The site on this Rieske domain-containing protein poses a mixed chemical problem. Its strands offer backbone groups for hydrogen bonding and greasy side chains for packing, but these lie among lysines, an arginine and glutamates. A binder, here a 119-residue nanobody, has to cover the nonpolar parts without stranding those charges away from water or a partner. All the structures and binding effects described here are computed, and however plausible they seem, none has been measured.

Target: MIVKLFSSKKEAIEEVPKGTTRKLVVKNKGYLLIHSNQGFSVSDELCPHQHESLSKGNLNGFNEIICPLHEYRFNLKTGVESANKCSHLTLYQIAVKSDGLYIEI

Starting nanobody: QVKLEESGGGLVQAGRSLRLSCAASEHTFSKYNMGWFRQAPGKERESVAVISWDGGSTSYADSVKGRFTISRDNAKKTLYLQMNSLKPEDTAVYYCAAMDRFDLDSRSWGQGTQVTVSS

Structure prediction before any mutation:
């Protein structure tokens, strides 16, 4: 399923500044749009360990989002947890096009 | 929460046209995907047409394709449905809906407007 979220990259940055996240809900499932130092990523909203929302999770300098409950760190390119102690965070395809920002979920 | 008010319904002979309007109270109307839904007696409410928040994308139920046109005017905060070649099976209460572009499950509903198509 392809969803257009913004009409430009400029709008996306204005609505989701670097270091922040934005929740998206589609068909009773939560997703998280994440603006890290390396750009935009889209993941499941819930941490795969115990389903804590990542919406309050911190971003670090290693392109990782940190679950606020047990501080598991997930790579935003691969979804892999840093110590391989839990399931991968699911990541979704994202495209920044001339006419907007799109996600495939 | 956005408030929505439909108008333009009524009784019309088959083969003729109606145009529905939906006025929105929300100053930032452009943050919503918008849609027209309808509910005939004894049936579930069904999607008729949807238009994206920027007006760049539309979708229609198969039963209305080629006959109905959804449009929006973000400056006037108004959603439209042009209904051509009306059939008795189009008889229903028509509802305007607003859907937050970041919560695609969201629905804010109008009160509805009756459309009755006589043969």
């Amino acid at each position: 399923m392809i969803v257009k979220l913004f009409s430009s990259k400029k709008e996306a940055i204005e609505e989701v500044p670097k270091g922040t996240t934005r929740k998206l809900v589609v068909k009773n499932k939560g997703y998280l749009l994440i603006h890290s130092n390396q750009g935009f990523s889209v993941s499941d909203e819930l941490c795969p360990h115990q389903h804590e929302s990542l919406s309050k999770g911190n971003l670090n300098g290693f392109n990782e989002i940190i679950c606020p409950l047990h501080e598991y760190r997930f790579n935003l390119k691969t979804g892999v947890e840093s110590a391989n102690k839990c399931s991968h965070l699911t990541l979704y395809q994202i495209a920044v096009k001339s006419d907007g920002l799109y996600i495939e979920i | 929460q956005v408030k929505l008010e439909e108008s333009g319904g009524g009784l019309v002979q088959a083969g003729r046209s109606l145009r529905l309007s939906c006025a929105a109270s929300e100053h930032t109307f452009s943050k919503y995907n918008m849609g027209w839904f309808r509910q005939a007696p004894g049936k579930e409410r069904e999607s008729v047409a949807v238009i994206s928040w920027d007006g760049g994308s539309t979708s229609y139920a198969d039963s209305v394709k080629g006959r109905f046109t959804i449009s929006r005017d973000n400056a006037k905060k108004t959603l439209y449905l042009q209904m051509n070649s009306l059939k008795p099976e189009d008889t229903a209460v028509y509802y305007c809906a607003a859907m937050d572009r970041f919560d695609l499950d969201s629905r804010s509903w109008g009160q509805g407007t009756q459309v009755t198509v006589s043969s």

Numbering runs sequentially along each chain, with no antibody scheme. Every residue cited with a number below 30 is the target's, and the rest are the nanobody's. At the start, CDR2 meets the target from Lys4 to Ser7, while CDR3 lies along the strand carrying Val25. Each mutant is built on the reference, the best design so far, and compared with it.

## Mutant 1: F102Y + D103G

In CDR3, Phe102 rests against the target's Leu5, Phe6 and Arg22 and shares a backbone hydrogen bond with Val25, which Asp103 also touches. The mutant scores far below the reference, with no reliable binding pose. Glycine may loosen the paired backbone, or the new hydroxyl may fit poorly, and this pair cannot tell us which.

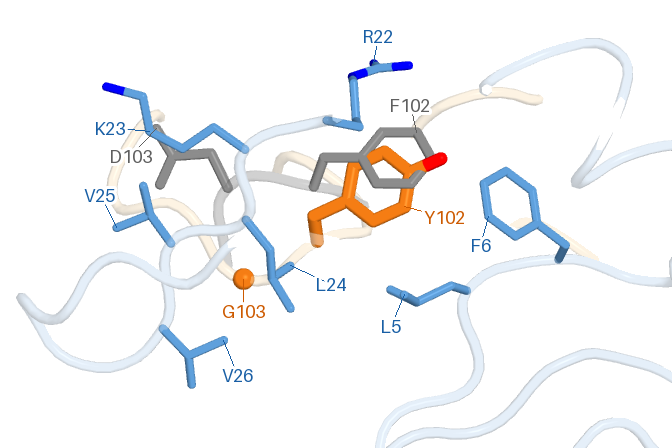
F102Y + D103G laid onto the reference pose near Leu5, Phe6 and Val25, with old side chains gray, new ones orange and target residues blue. Only one of the repeated predictions is pictured each time, with dashes for its possible hydrogen bonds; only those that persist from model to model count as bonds in the text.

## Mutant 2: F102I + D105Y

The same ring is replaced, along with Asp105, which touches Val25 to Lys27 and hydrogen-bonds to the backbone of Lys27 and Asn28. This is predicted to impair binding severely, and the model cannot place the nanobody with confidence. Isoleucine lacks a flat face, and tyrosine probably cannot reproduce the short carboxylate's bonds.

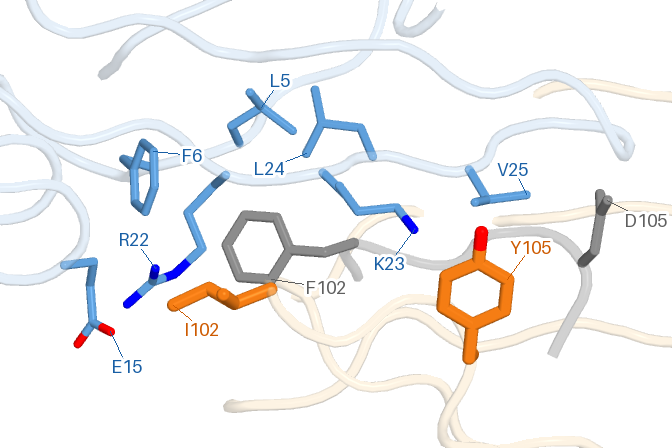
F102I + D105Y, with the target's Leu5, Phe6, Arg22 and Val25.

## Mutant 3: F102S + L104Q

Like Phe102, Leu104 pairs with the backbone of Val25, and its side chain meets Val3 and Val26. The mutant falls far below the reference and has no dependable pose. Two nonpolar side chains have become polar, which probably removes much of the reward for burying this surface.

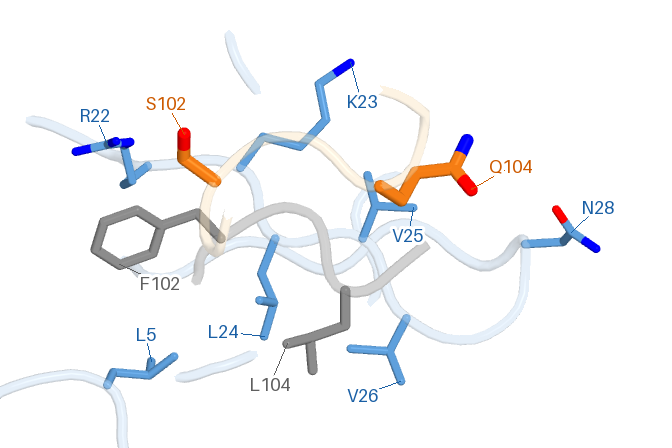
F102S + L104Q on the reference pose, beside Arg22, Val25 and Val26.

## Mutant 4: R101E + F102L + D103E + L104F

Arg101 forms a salt bridge with the target's Glu11 and a hydrogen bond to the Leu5 backbone. It changes together with the three residues that lie along Val25. Predicted binding is much poorer, and the pose is uncertain. A glutamate facing Glu11 should be repelled, though any of the substitutions could contribute.

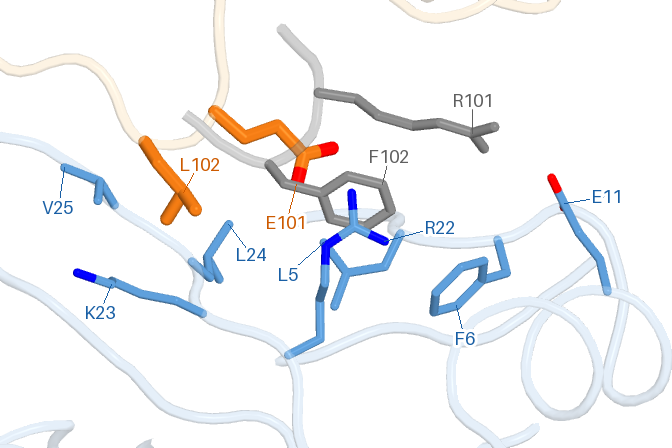
R101E and F102L on the reference pose, near Leu5, Phe6 and Glu11.

## Mutant 5: R101S + D105L

These positions flank the CDR3 contact, with Arg101 reaching Glu11 and Asp105 holding the backbone of Lys27 and Asn28. The result scores far below the reference, without a trustworthy pose. Serine is too short to reach like arginine, and a leucine side chain cannot hydrogen-bond, so both polar anchors are probably lost.

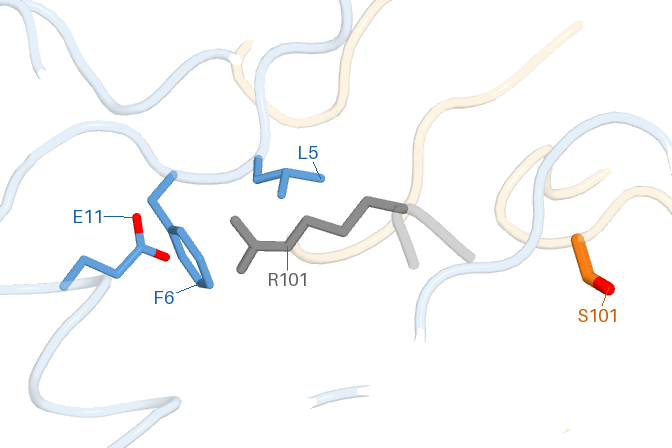
R101S on the reference pose, with Leu5, Phe6 and Glu11.

## Mutant 6: N33T + W53F + S57G + D103N

Trp53 in CDR2 covers the target's Leu5, Phe6 and Ser7, and Asp103 touches Val25. Asn33 in CDR1 and Ser57 in CDR2 make no lasting contact. The combination is predicted to improve binding and becomes the reference.

Phe53 and Asn103 keep their predecessors' partners, Thr33 stays clear, and Gly57 grazes Lys4. The unchanged Ser52 now lies against Lys4 too. A smaller ring and a more flexible loop may let CDR2 settle closer, but no single substitution can take the credit.

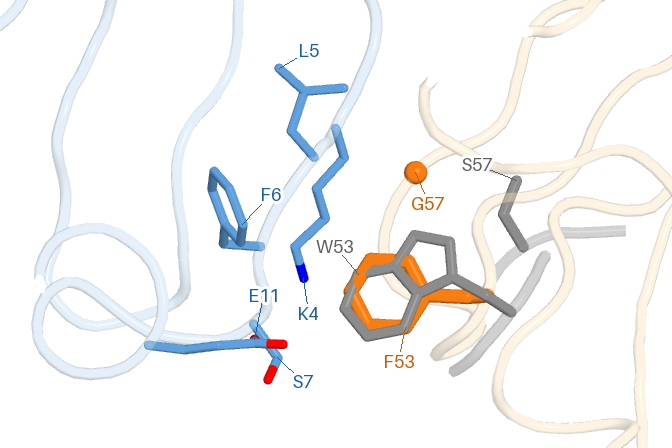
W53F and S57G, with the target's Lys4 to Ser7 and Glu11.

## Mutant 7: S59D + F102Y

Ser59 has no persistent partner, while Phe102 still sits on Leu5, Phe6 and Arg22. This mutant scores above the reference, and both substitutions are carried forward.

Asp59 reaches the target's Met1, and Tyr102 keeps the ring's contacts and backbone bond while adding Leu24. Either gain could explain the result. F102Y was also in mutant 1, so the trouble there probably came from D103G or from the different background.

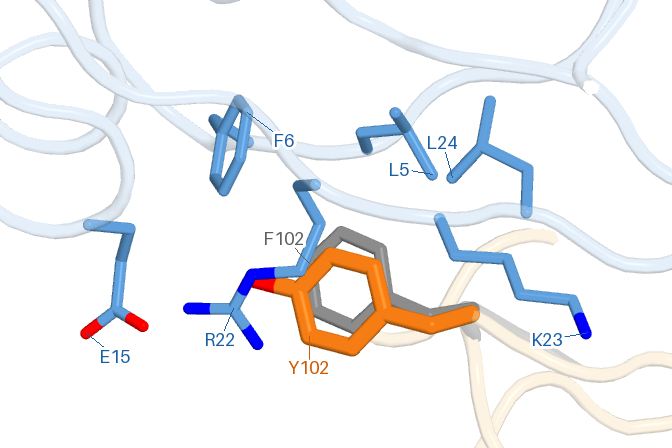
F102Y among Leu5, Phe6, Arg22 and Leu24.

## Mutant 8: F53Y + Y102R

Both rings touch Leu5 and Phe6, with Phe53 extending to Ser7 and Tyr102 to Arg22 and Leu24. Changing them is predicted to impair binding greatly, and no convincing pose emerges. Arginine at 102 would bring positive charge next to the target's Arg22, though the added hydroxyl at 53 may also cost something.

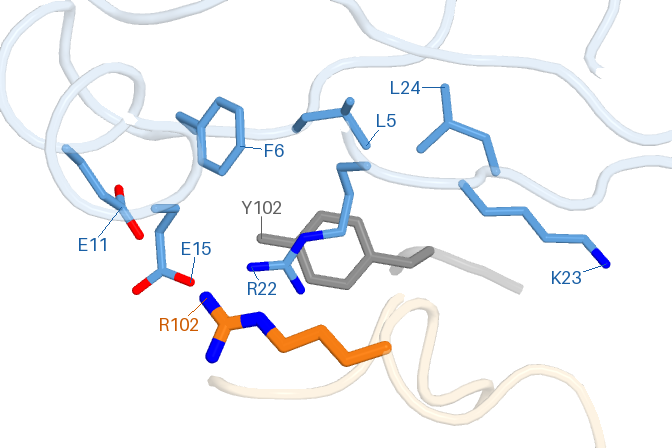
Y102R on the reference pose, near Leu5, Phe6 and Arg22.

## Mutant 9: Y102V + N103I

Tyr102 bonds to the Val25 backbone and spreads its ring from Phe6 to Arg22, while Asn103 lies against Val25. The mutant scores far below the reference and cannot be placed reliably. Both newcomers generally favor strands, but that apparently does not compensate for losing the ring or crowding position 103.

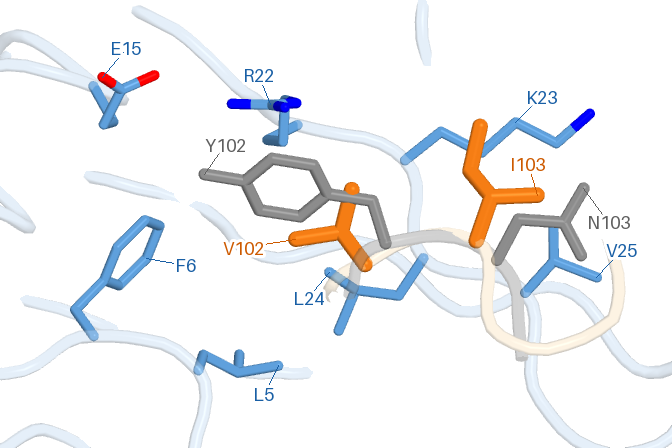
Y102V + N103I, with Phe6, Arg22, Leu24 and Val25.

## Mutant 10: S106P + R107Q

Ser106 and Arg107 follow the contacting stretch of CDR3, and neither touches the target steadily. The pair is predicted to improve binding and joins the reference.

The new residues also stay off the target. Nearby, Leu104 regains contact with Val3, while Tyr102 loses Leu24 and Asp105 loses Val25. These shifts do not explain the gain. Proline may stiffen the loop, or removing arginine may ease the approach to a lysine-rich surface.

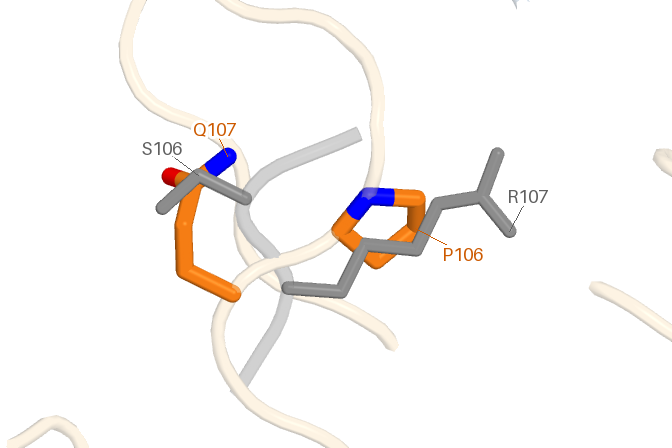
S106P + R107Q, with no target residue close enough to be drawn.

## Mutant 11: F53N + D54N + Y102S + D105Y

Here the two rings on Phe6 change along with two aspartates. Asp54 forms a salt bridge with Lys4 and a hydrogen bond with Ser7, and Asp105 holds the backbone of Lys27 and Asn28. The mutant lands far below the reference, its pose unresolved. Both loops lose packing and charge at once, so the blame cannot be divided.

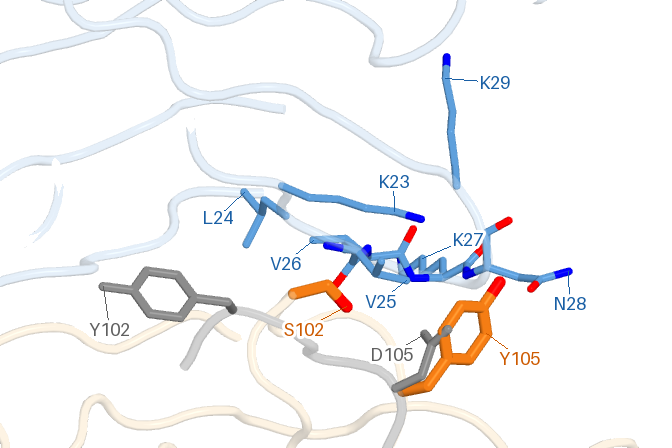
Y102S and D105Y on the reference pose, along Lys23 to Lys29.

## Mutant 12: F53G + G57D + N103S + D105A

Phe53 covers Leu5 to Ser7, Gly57 brushes Lys4, Asn103 meets Val25, and Asp105 bonds to the loop at Lys27. Predicted binding drops sharply, and no pose is well supported. Losing the ring and the carboxylate are likely costs, and a new acid near Lys4 does not offset whatever is lost.

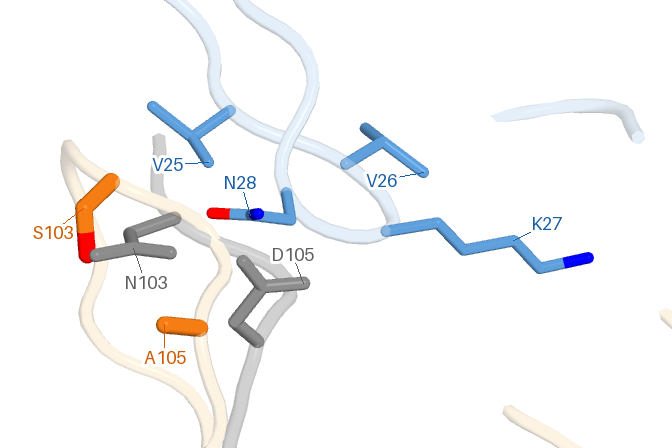
N103S and D105A on the reference pose, beside Val25 to Asn28.

## Mutant 13: D59V + Y102D

Asp59 now touches Met1 and hydrogen-bonds to the Ile2 backbone, and Tyr102 leans on Phe6 and Arg22. This mutant scores far below the reference.

It does retain a pose. Asp102 keeps the Val25 backbone bond and forms a salt bridge with Arg22, but gives up Phe6, while Val59 only skims Ile2. The new ion pair seems a poor exchange for the ring's packing and Asp59's hydrogen bond together, perhaps because charges are costly to strip of water.

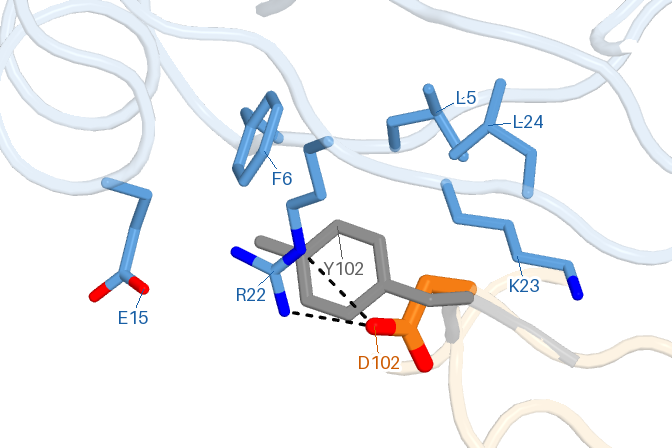
Y102D near Leu5, Phe6 and Arg22.

## Mutant 14: S52D + F53W

Ser52 sits against Lys4, and Phe53 against Leu5 to Ser7. The pair is predicted to impair binding heavily, leaving no credible pose. Tryptophan was accommodated in the starting design, so suspicion falls on Asp52. Even beside a lysine, a carboxylate may lack room or be repelled by the nanobody's own Asp54.

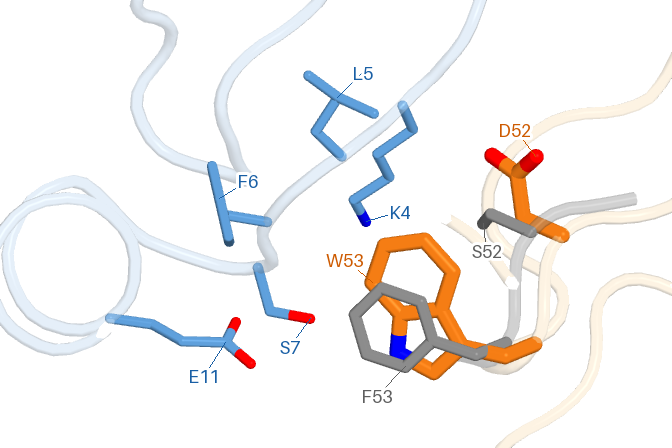
S52D + F53W, with Lys4 to Ser7 and Glu11.

## Mutant 15: F53K + Y102H

Phe53 and Tyr102 share the target's Phe6, and Tyr102 also touches Arg22. The mutant scores far below the reference, with its placement in doubt. Lysine adds positive charge near Lys4, and histidine, although aromatic, is smaller and more polar than tyrosine. Either could spoil the packing.

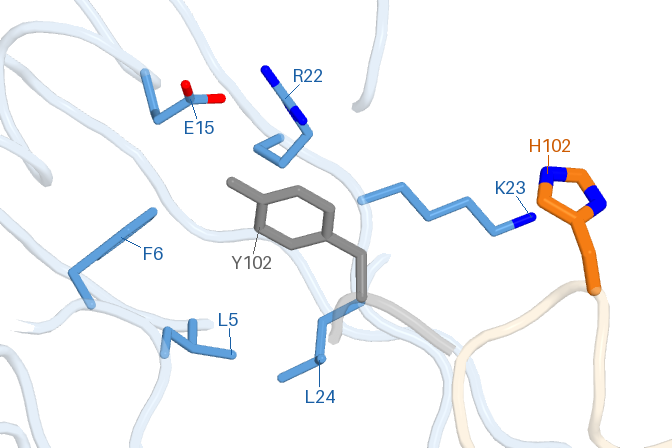
Y102H on the reference pose, near Phe6, Arg22 and Leu24.

## Mutant 16: F53Y + D54T

These CDR2 neighbors work on one stretch of the target, Phe53 covering Leu5 to Ser7 and Asp54 engaging Lys4 and Ser7. A large loss of binding is predicted, and no firm pose remains. Threonine cannot form the salt bridge, which is a likely cause. Tyr53 also appeared in mutant 8, however, and is not cleared.

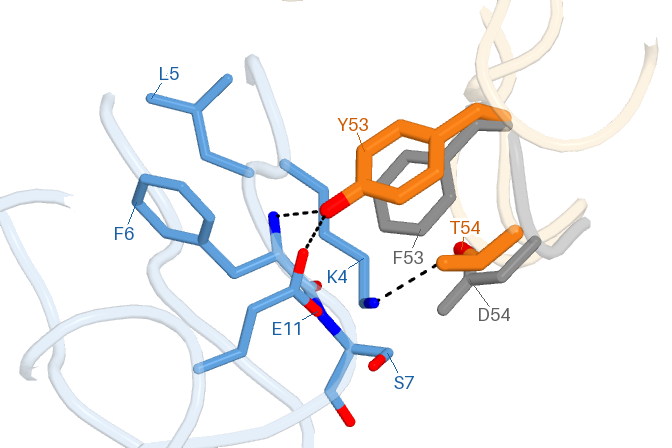
F53Y + D54T beside Lys4, Leu5, Phe6 and Ser7.

## Mutant 17: R101K + D105Q

Arg101 links Glu11 with the Leu5 backbone, and Asp105 bonds to the backbone of Lys27 and Asn28. The mutant scores far below the reference and lacks a reliable pose. Lysine keeps the charge and glutamine can still hydrogen-bond, which suggests that exact reach and geometry matter at one or both positions.

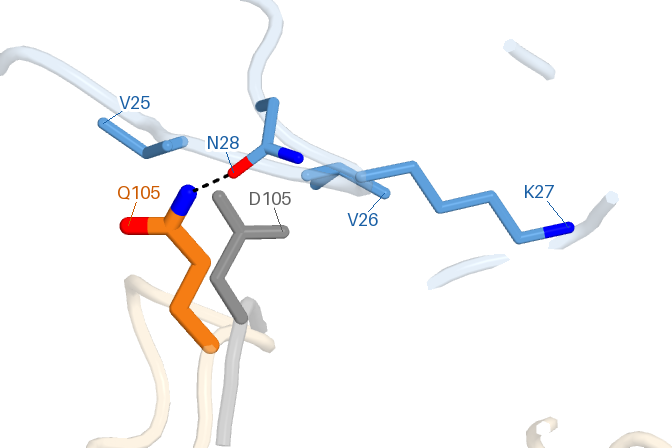
D105Q, with the target's Val25 to Asn28.

## Mutant 18: D54R + Y102R

Asp54 pairs with Lys4, and Tyr102 rests on Phe6 and Arg22. These substitutions are predicted to impair binding badly, and the model finds no settled pose. Each would put an arginine beside a positive target residue, so repulsion probably adds to the loss of the old contacts.

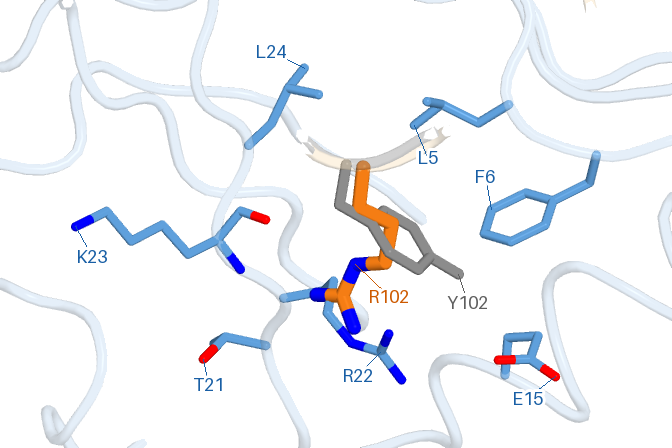
Y102R on the reference pose, among Phe6, Arg22 and Leu24.

## Mutant 19: F53W + D59S + Y102F + N103D

All four positions return to their starting residues. In the reference, Phe53 covers Leu5 to Ser7, Asp59 holds Met1 and Ile2, Tyr102 meets Phe6 and Arg22, and Asn103 touches Val25. The mutant scores below the reference, by a plain but not drastic margin.

Trp53 now contacts Lys4 to Phe6, Phe102 touches Leu5, Phe6 and Arg22, and Asp103 stays on Val25. Ser59 makes only faint contact and loses the Ile2 hydrogen bond. That loss is a plausible cause, and it suggests that these four later residues help as a group.

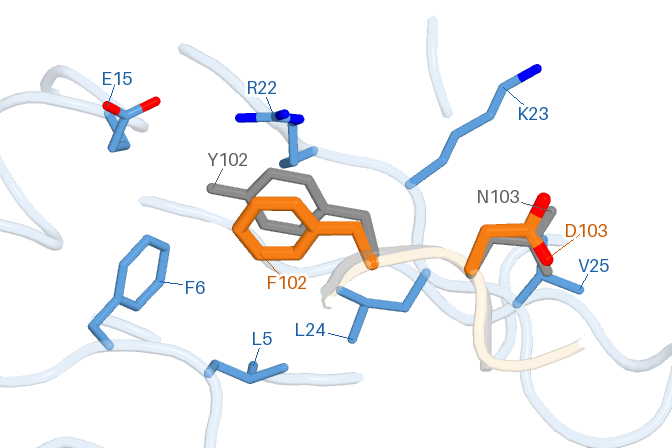
Y102F and N103D, with Leu5, Phe6, Arg22 and Val25.

## What the target wants

The best design is mutant 10, which carries N33T + W53F + S57G + S59D + F102Y + D103N + S106P + R107Q. It scores far above the start, although its modelled interface is only moderately certain.

Final nanobody: QVKLEESGGGLVQAGRSLRLSCAASEHTFSKYTMGWFRQAPGKERESVAVISFDGGGTDYADSVKGRFTISRDNAKKTLYLQMNSLKPEDTAVYYCAAMDRYNLDPQSWGQGTQVTVSS

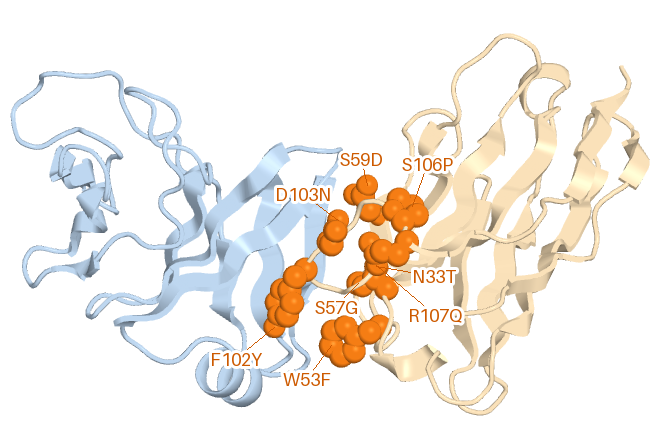
The final complex, with the target pale blue, the nanobody pale orange and side chains that differ from the start as orange spheres.

The predictions favor a CDR3 that pairs with the target's Val25 backbone through positions 102 and 104. Position 102 suits tyrosine or phenylalanine against Phe6 and Arg22, position 103 asparagine or aspartate, and position 104 leucine against Val3 and Val26. Arg101 anchors one end at Glu11 and Leu5, and Asp105 anchors the other at Lys27 and Asn28. Just beyond, Pro106 and Gln107 are favored as a pair.

In CDR2, the predictions favor a nonpolar ring at 53 over Leu5 to Ser7, with phenylalanine in the best design. They also favor a small Ser52 and an acidic Asp54 at Lys4, and Asp59 at the Ile2 backbone.

Since every mutant combines substitutions, these preferences are inferences. They argue against replacing either ring with a small or charged residue, putting positive charge beside Lys4 or Arg22, adding an acid merely because a basic residue is near, and altering the polar anchors, even conservatively.